# Designing a nanobody against UbiX

The target is the flavin prenyltransferase UbiX.

Target sequence: MTALNKNRLIIGISGASGIIYGLTLLQILKNLGDTKRPELHLVMSRSAEITLAYETKMKIKEVHQLADVVHANKDISASIASGSFKTDGMIIAPCSMKTLAEIASGVTNNLISRAADVTLKERRRLVCLTRETPLHTGHIKNMLALSEMGGIVAPPVPAFYAQPETIDDIVEHTAGRILDLFDIEVGLVKRWKDS

Starting nanobody, numbered sequentially rather than by an antibody scheme: QVQLVESGGGLAQAGGSLRLSCAASGRLSVNYNMAWFRQPPGKEREFVAAGLLLIDETYYADSVKGRFTISRDNAKNTVYLQMNSLKPEDTAVYYCAAGKFGVVYSPSDADYWGQGTQVTVSS

Predicted starting complex, target first:
Amino acid sequence: MTALNKNRLIIGISGASGIIYGLTLLQILKNLGDTKRPELHLVMSRSAEITLAYETKMKIKEVHQLADVVHANKDISASIASGSFKTDGMIIAPCSMKTLAEIASGVTNNLISRAADVTLKERRRLVCLTRETPLHTGHIKNMLALSEMGGIVAPPVPAFYAQPETIDDIVEHTAGRILDLFDIEVGLVKRWKDS
Amino acid sequence: QVQLVESGGGLAQAGGSLRLSCAASGRLSVNYNMAWFRQPPGKEREFVAAGLLLIDETYYADSVKGRFTISRDNAKNTVYLQMNSLKPEDTAVYYCAAGKFGVVYSPSDADYWGQGTQVTVSS
């Protein structure tokens, strides 16, 4: 019997344009199959649910089926809100400047920000795909604060050295690089000078 | 550049079976969902089957429910259409289609099409 990955990974999807990053992560992880993927815990903000309906044909029910456990963003008593509930960490994709600010300042009045706070205090990996341009000083200060707390600030900047031909190539390469941070290799990353 | 390639078409007797395959010749984003359409002689292209196969959701035209099954090979982005209890009315060119996010129900939902494979069912 090959050992299974029994650990858990939290996917947070905050509002605003760019929900494709969170969806692509979920689909890539689901495509790994049950023996390779972690147990997936999904939290979507209400604004992310609205954006899903506006930007895609996917129904919220279909997105939920990509995850193993779905948590309501208002449910701050959920399992992922507790440090005793072991996980490999959390990815927030996309991460709005509001969510970044909440995490940087320790405001945990919703489950996405609470689970991120728990991830940081337990010294587990937190990766935030921060999406905002241009940036003002407040944004930069919050990114610095996140980094100083051990979070990974990972704006979804295209890797043109990978020679993408489609938007999907760009998004999937970004998703693959993010999953590398959790030692989940999915074969989507062109390694610099490894080709 | 992605190309969809159908195979498995041919001649069958009424009541018989065929299995169609559709494979991408390039890399297709994990966000793509696959579907089968058909174009009977002298008719417009019509929906046959579609899947959100990562979550095991499948959809069928009423005319093929219970006789046709869409499935995939998880190891290789290959989609199949198992066609059982074939009828002469199933005679058509069968097309594989792919579209991003959501179910591919109509031709306008598809970004990629195969060249088609002929299925002929004799009485």
């Amino acid at each position: 019997m090959t050992a299974l990955n029994k650990n858990r990974l939290i996917i947070g999807i905050s509002g605003a344009s760019g929900i494709i990053y969170g969806l692509t992560l979920l689909q890539i992880l689901k495509n790994l199959g049950d023996t390779k993927r972690p147990e997936l815990h999904l939290v979507m903000s209400r604004s992310a649910e609205i954006t899903l309906a506006y930007e895609t044909k996917m129904k919220i029910k279909e997105v939920h089926q990509l995850a193993d456990v779905v948590h309501a963003n208002k449910d701050i008593s959920a399992s992922i809100a507790s440090g005793s509930f072991k996980t490999d960490g959390m990815i927030i994709a996309p991460c709005s400047m509001k969510t970044l600010a909440e995490i940087a300042s320790g405001v945990t009045n919703n489950l996405i920000s609470r689970a991120a706070d728990v991830t940081l205090k337990e010294r587990r990996r937190l990766v935030c795909l921060t999406r905002e341009t241009p940036l003002h000083t407040g944004h930069i200060k919050n990114m610095l604060a996140l980094s100083e707390m051990g979070g990974i600030v990972a704006p979804p900047v295209p890797a043109f050295y990978a020679q993408p031909e489609t938007i999907d190539d760009i998004v999937e390469h970004t998703a693959g690089r993010i999953l590398d941070l959790f030692d989940i290799e999915v074969g989507l990353v062109k390694r610099w000078k490894d080709s | 550049q992605v190309q969809l390639v159908e195979s498995g078409g041919g001649l069958a007797q009424a009541g018989g079976s065929l299995r169609l395959s559709c494979a991408a010749s390039g890399r297709l984003s994990v966000n793509y969902n696959m579907a089968w359409f058909r174009q009977p002689p002298g008719k417009e292209r019509e929906f046959v089957a579609a899947g959100l196969l990562l979550i095991d959701e499948t959809y069928y035209a009423d005319s093929v429910k219970g006789r046709f099954t869409i499935s995939r090979d998880n190891a290789k982005n290959t989609v199949y259409l198992q066609m059982n209890s074939l009828k002469p009315e199933d005679t058509a060119v069968y097309y594989c289609a792919a579209g991003k996010f959501g179910v591919v129900y109509s031709p306008s939902d598809a970004d990629y099409w195969g060249q088609g494979t002929q299925v002929t069912v004799s009485s």

All structures and binding changes here are computed predictions, not measurements.

## Mutant 1

How do V30L, L54V, E57L and F101V affect the predicted favourability of binding? It falls sharply.

In the starting nanobody, our working design, Val30 (CDR1) and Leu54 (CDR2) rest against the target's Gln27 and Asn31, and Glu57 hydrogen-bonds to Gln65. Phe101 (CDR3) lies on the target's Ile20, Leu23, Thr56 and Met58, a largely greasy patch that valine probably covers poorly. The mutant has no reliable placement, and any replacement could be responsible.

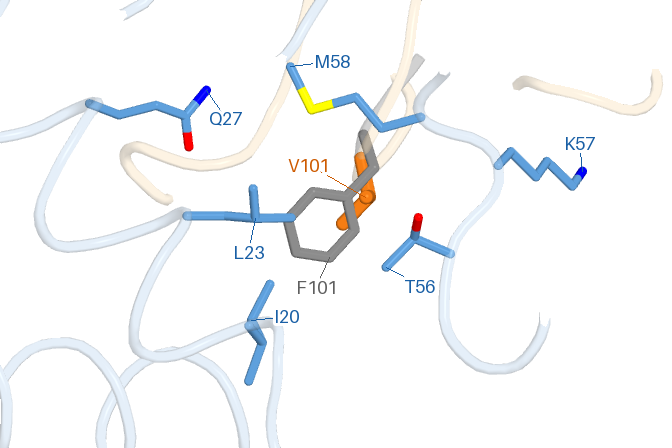
F101V, with the old side chain gray, the new one orange, and target residues including Ile20, Leu23 and Met58 blue. Throughout, dashed lines are the polar contacts of just the one model drawn; the text goes by what most predictions agree on, which may be fewer bonds.

## Mutant 2

What would you predict for complex formation with R27F and V30N? It is predicted to be strongly disfavoured.

The binder's Arg27, in CDR1, forms salt bridges with the target's Asp169 and Glu172, which phenylalanine cannot do. Asparagine also makes position 30 polar. Either could explain why no convincing complex emerges.

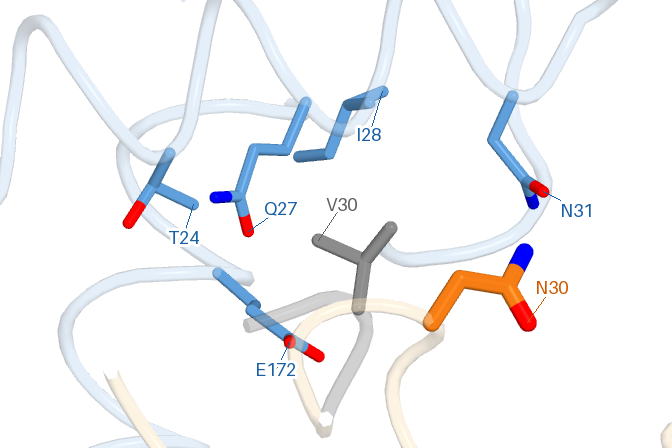
V30N, overlaid on the earlier pose, near target Gln27, Asn31 and Glu172.

## Mutant 3

Do R27N and I55V reduce predicted affinity? Yes, considerably.

Asparagine lacks arginine's reach and charge, while valine shortens the binder's Ile55, a CDR2 residue touching the target's Glu62, Gln65 and Leu66. The docking becomes uncertain. Losing Arg27's salt bridges is a plausible cause, though it is not tested alone.

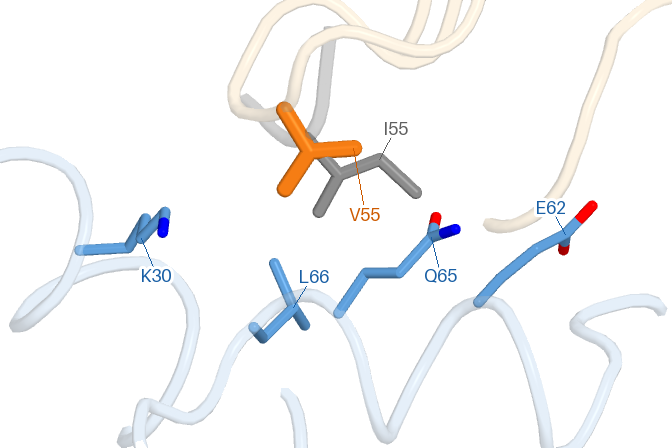
I55V beside target Glu62, Gln65 and Leu66.

## Mutant 4

Do V30N and D109N make a better binder? No, the prediction is a far worse one.

Neutralizing Asp109 in CDR3 removes the charge behind its salt bridge with the target's Lys57, and binder position 30 again loses its hydrophobic side chain. With no dependable structure, the effects cannot be separated.

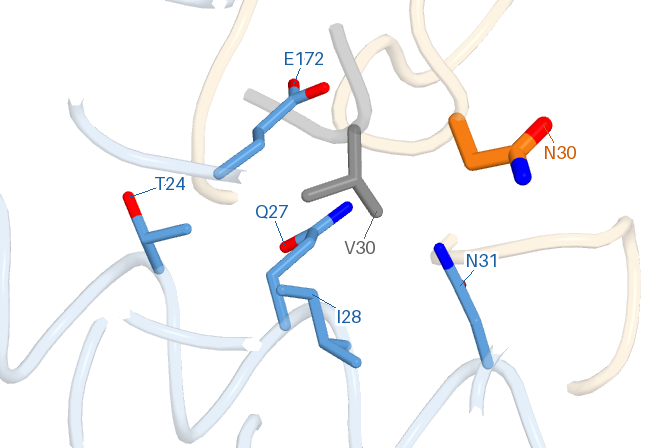
V30N among target Gln27, Ile28 and Asn31.

## Mutant 5

What do V30I and I55V do to the computed favourability of binding? It drops steeply.

One binder side chain gains a carbon and the other loses one, yet the complex is no longer modelled with confidence. Val30's backbone hydrogen-bonds to the target's Glu172, so even slight extra bulk might upset a close fit.

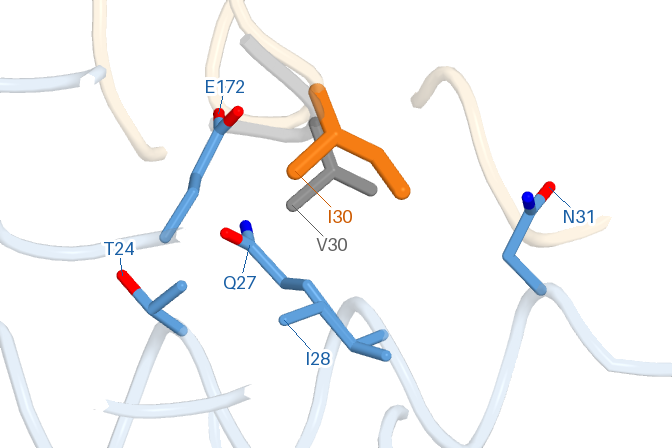
V30I near target Gln27, Asn31 and Glu172.

## Mutant 6

How should complex formation respond to S29F and G102K? It is expected to be much less favoured.

Ser29 in CDR1 touches the target's Asp168 and hydrogen-bonds to Glu172, while Gly102 in CDR3 grazes Lys57, Met58 and Glu62. Both replacements add considerable bulk, and crowding may be why the mutant finds no clear position.

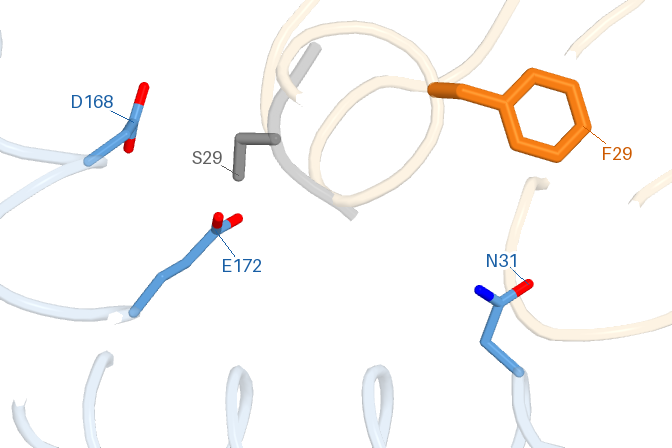
S29F, superimposed on the earlier pose, beside target Asp168 and Glu172.

## Mutant 7

Do K100S and V103P lower modelled affinity? No, it seems to rise, and this mutant becomes the working design.

In CDR3, Lys100 packed against the target's Asp168 and formed a salt bridge with it; Ser100 instead makes a backbone hydrogen bond with Lys57. Pro103, like valine, only brushes the target. The binder's Asn31 gains hydrogen bonds to Gln27 and Asp168, and its Leu54 reaches Leu66, although its Asp109 loses the salt bridge to Lys57. A smaller residue 100 or a stiffer loop may help the binder settle.

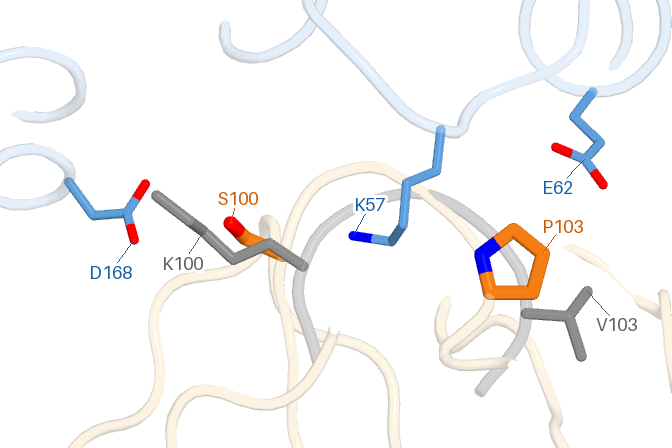
K100S and V103P with target Lys57, Glu62 and Asp168.

## Mutant 8

Is the binder improved by V30L and D109S? No, it is predicted to be much worse.

The binder's Val30 now nestles against the target's Gln27, Ile28 and Asn31, and its Asp109 still leans on Lys57. Leucine may be too large for the first site, or serine too small for the second. No trustworthy pose remains to settle the matter.

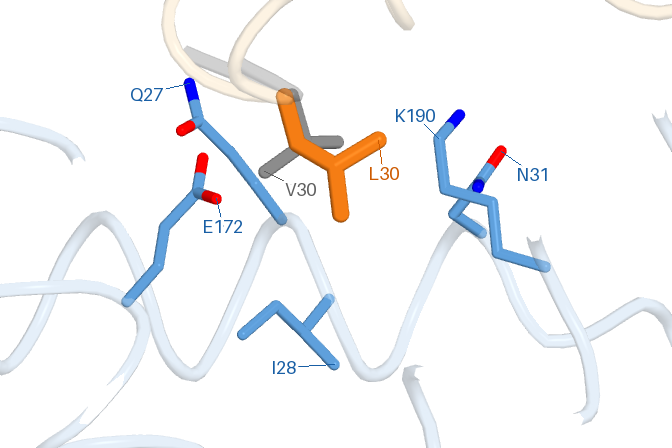
V30L beside target Gln27, Ile28 and Asn31.

## Mutant 9

Which way do S29M and G102A move the predicted favourability of binding? Down, by a large margin.

Methionine cannot reproduce the binder's Ser29 hydrogen bond to the target's Glu172. Alanine adds only a methyl group, but the binder loop may need a backbone shape that glycine adopts more easily. The mutant cannot be placed reliably.

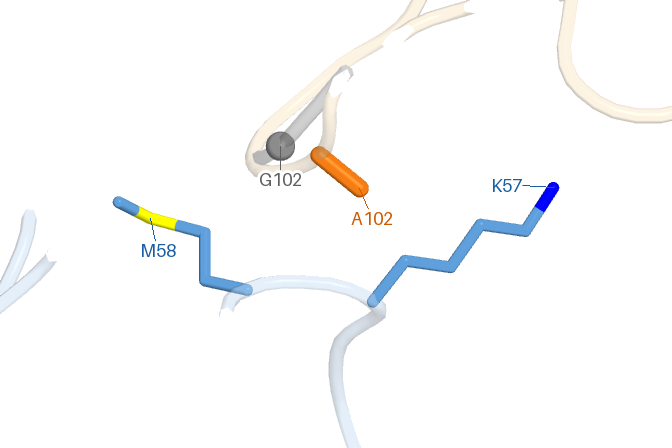
G102A next to target Lys57 and Met58.

## Mutant 10

What happens to complex formation with L52D, L54I, I55V and S100K? It is predicted to be heavily disfavoured.

The binder's Leu52, in CDR2, rests on the target's Glu62, which would probably repel aspartate. Isoleucine reshapes the binder's Leu54, which spans the target's Gln27, Lys30, Asn31 and Leu66. With two further changes and no credible docking, the cause stays open.

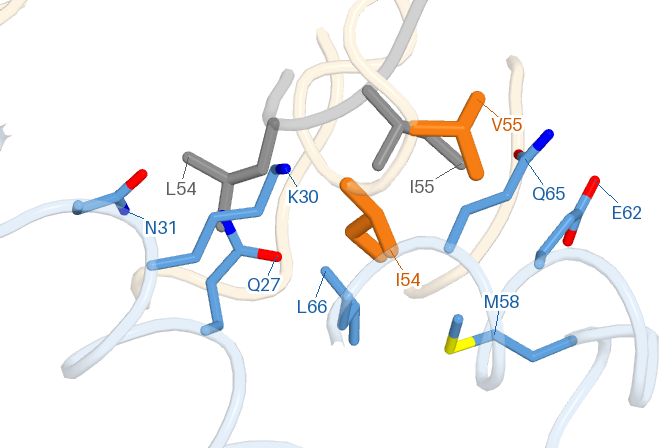
L54I and I55V near target Lys30, Gln65 and Leu66.

## Mutant 11

Do S29A and E57T weaken predicted affinity? Yes, it seems to decrease.

Ala29 lacks the hydroxyl that bonded to the target's Glu172, and Thr57 hardly reaches Gln65, the binder Glu57's former hydrogen-bond partner. The binder's Val30 also loses its packing on Gln27 and Asn31 and its backbone bond to Glu172. New contacts from binder Tyr32, Arg72 and Ser100 apparently do not compensate.

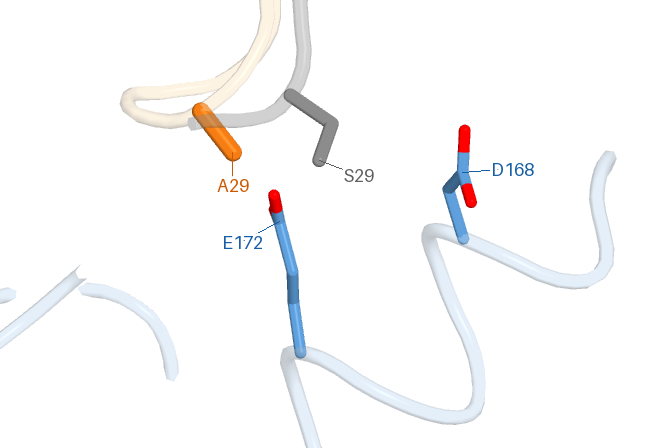
S29A beside target Asp168 and Glu172.

## Mutant 12

Would N31D and F101W give a better binder? No, the modelled one is far poorer.

The binder's Asn31 hydrogen-bonds to the target's Thr24, Gln27 and Asp168; aspartate cannot donate such bonds and would face a like charge. Tryptophan may overfill the site of binder Phe101, whose backbone also pairs with the target's Lys57 and Met58. Either might account for the uncertain placement.

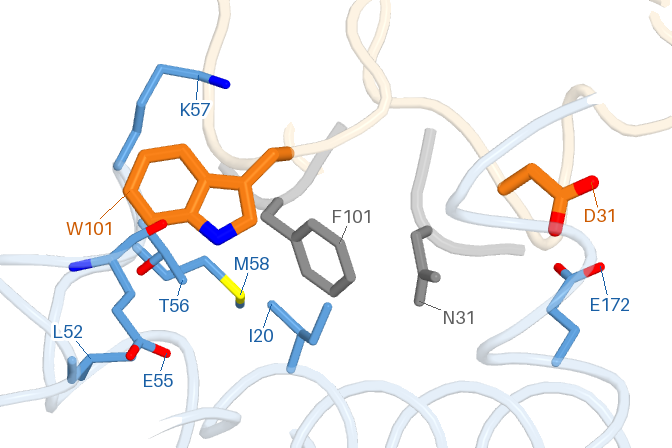
F101W and N31D, laid onto the earlier pose, with target Ile20, Thr56, Met58 and Glu172.

## Mutant 13

How does the computed favourability of binding change with F101P and G102E? It declines greatly.

Proline removes both the binder's aromatic ring and a backbone hydrogen-bond donor near the target's Lys57 and Met58. Glutamate again displaces the flexible binder Gly102. No well-defined complex results.

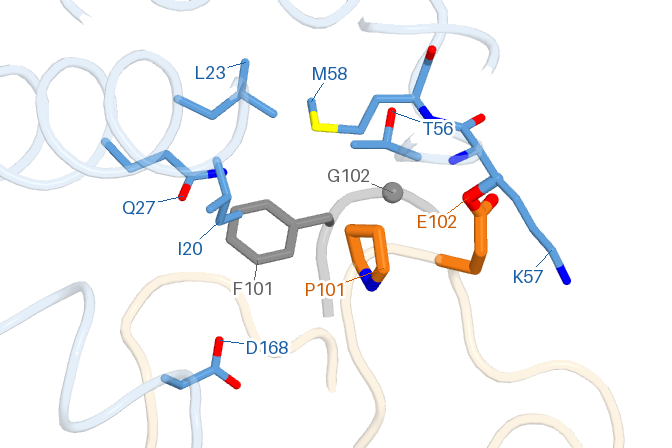
F101P and G102E near target Ile20, Leu23, Lys57 and Met58.

## Mutant 14

What outcome would you expect for complex formation with I55V and Y105E? It is predicted to be favoured, making this the working design.

Tyr105 in CDR3 had no lasting contact, whereas Glu105 forms a salt bridge with the target's Lys59, the likely source of the gain. The binder's Val55 keeps Gln65 and Leu66 but loses Glu62. Its tolerance here suggests that other replacements drove the losses in mutants 3, 5 and 10.

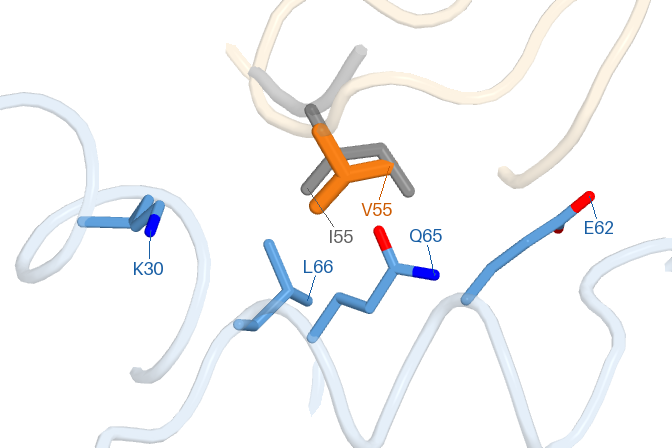
I55V with target Glu62, Gln65 and Leu66.

## Mutant 15

Do L52Y and L54A reduce expected affinity? Yes, substantially.

Tyr52 adds packing on the target's Met58 and a hydrogen bond to Glu62's backbone, but Ala54 gives up all of leucine's steady contacts. The binder shifts: its Val30 leaves the target's Asn31, its own Asn31 loses the bond to Gln27, and its Val55 leaves Gln65. Lost leucine packing, tyrosine's bulk, or both may be responsible.

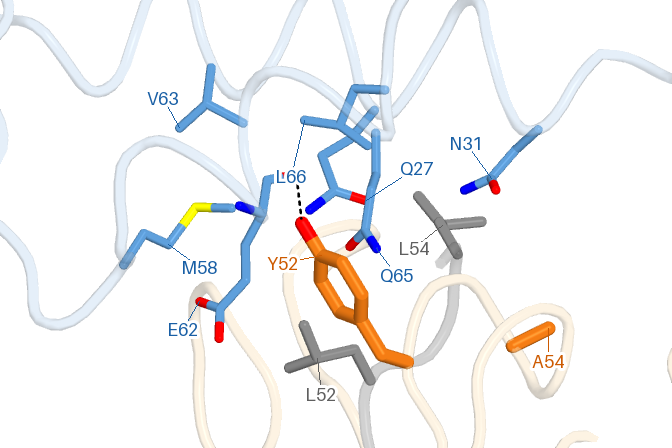
L52Y and L54A among target Gln27, Met58, Glu62 and Leu66.

## Mutant 16

Do L53F, V55I, E57T and P103A improve the binder? Yes, according to the prediction, and all four enter the working design.

Restored Ile55 regains the target's Glu62. Thr57 gives up the salt bridge Glu57 had formed with Lys61 but keeps the hydrogen bond to Gln65, so threonine can work here, despite mutant 11. Phe53 makes no steady contact, Ala103 only skims Lys57, and the binder's Phe101 loses its backbone bond to that lysine. These contacts do not clearly explain the gain.

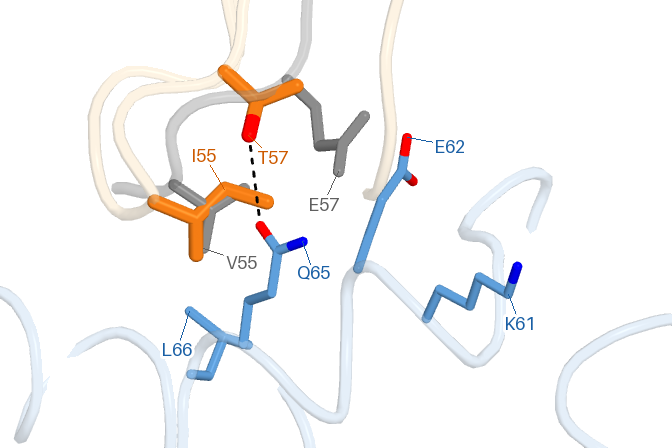
V55I and E57T near target Lys61, Glu62, Gln65 and Leu66.

## Mutant 17

How do Y32N, S100L, A103Q and D109E affect the predicted favourability of binding? It goes down markedly.

Asn32 in CDR1 loses tyrosine's packing on the target's Asp168. Leu100 touches that aspartate while keeping its backbone bond to Lys57, and the binder's Ser29 switches from packing on Asp168 to hydrogen-bonding with it. Gln103 remains peripheral, and Glu109 still meets Lys57. Such modest changes leave the size of the drop unexplained.

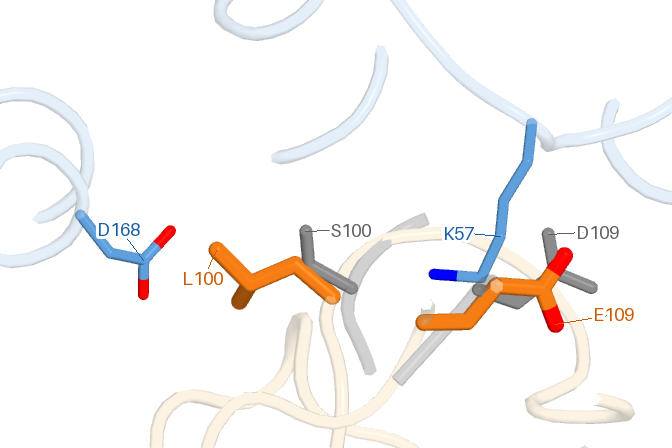
S100L and D109E with target Lys57 and Asp168.

## What UbiX wants from a binder

Mutant 16 is the best design, predicted to bind far better than the start, with a confidently modelled interface. It carries L53F, E57T, K100S, V103A and Y105E.

Final sequence: QVQLVESGGGLAQAGGSLRLSCAASGRLSVNYNMAWFRQPPGKEREFVAAGLFLIDTTYYADSVKGRFTISRDNAKNTVYLQMNSLKPEDTAVYYCAAGSFGAVESPSDADYWGQGTQVTVSS

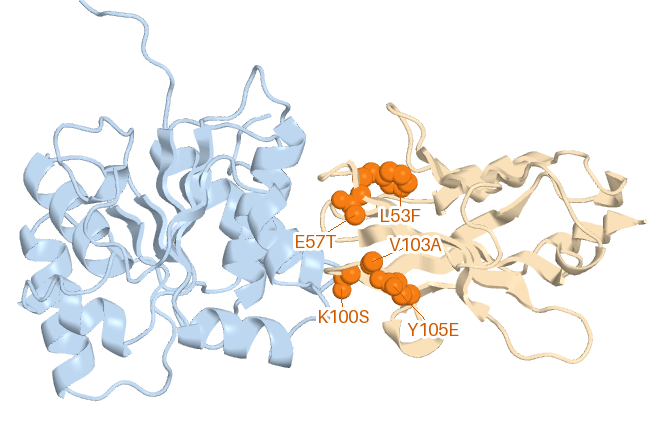
The final complex, with the target pale blue, the binder pale orange and side chains that differ from the start as orange spheres.

Since replacements always come in groups, lessons about single positions are inferences. In the binder's CDR1, the predictions favour positive Arg27 facing the target's Asp169 and Glu172, small polar Ser29, compact hydrophobic Val30, hydrogen-bonding Asn31 and aromatic Tyr32. In CDR2, they favour aliphatic Leu52, Leu54 and Ile55 against the target's helices, with Thr57 and Tyr59 bonding to its Gln65 and Glu62. In CDR3, they favour small Ser100, Phe101 on the target's Ile20 and Leu23, flexible Gly102, and acidic Glu105 and Asp109 beside its Lys59 and Lys57.

They argue against removing the binder's Arg27 charge, enlarging its residues 29 or 102, altering Val30, Leu54 or Phe101, and placing acidic side chains against the target's Glu62 or Asp168.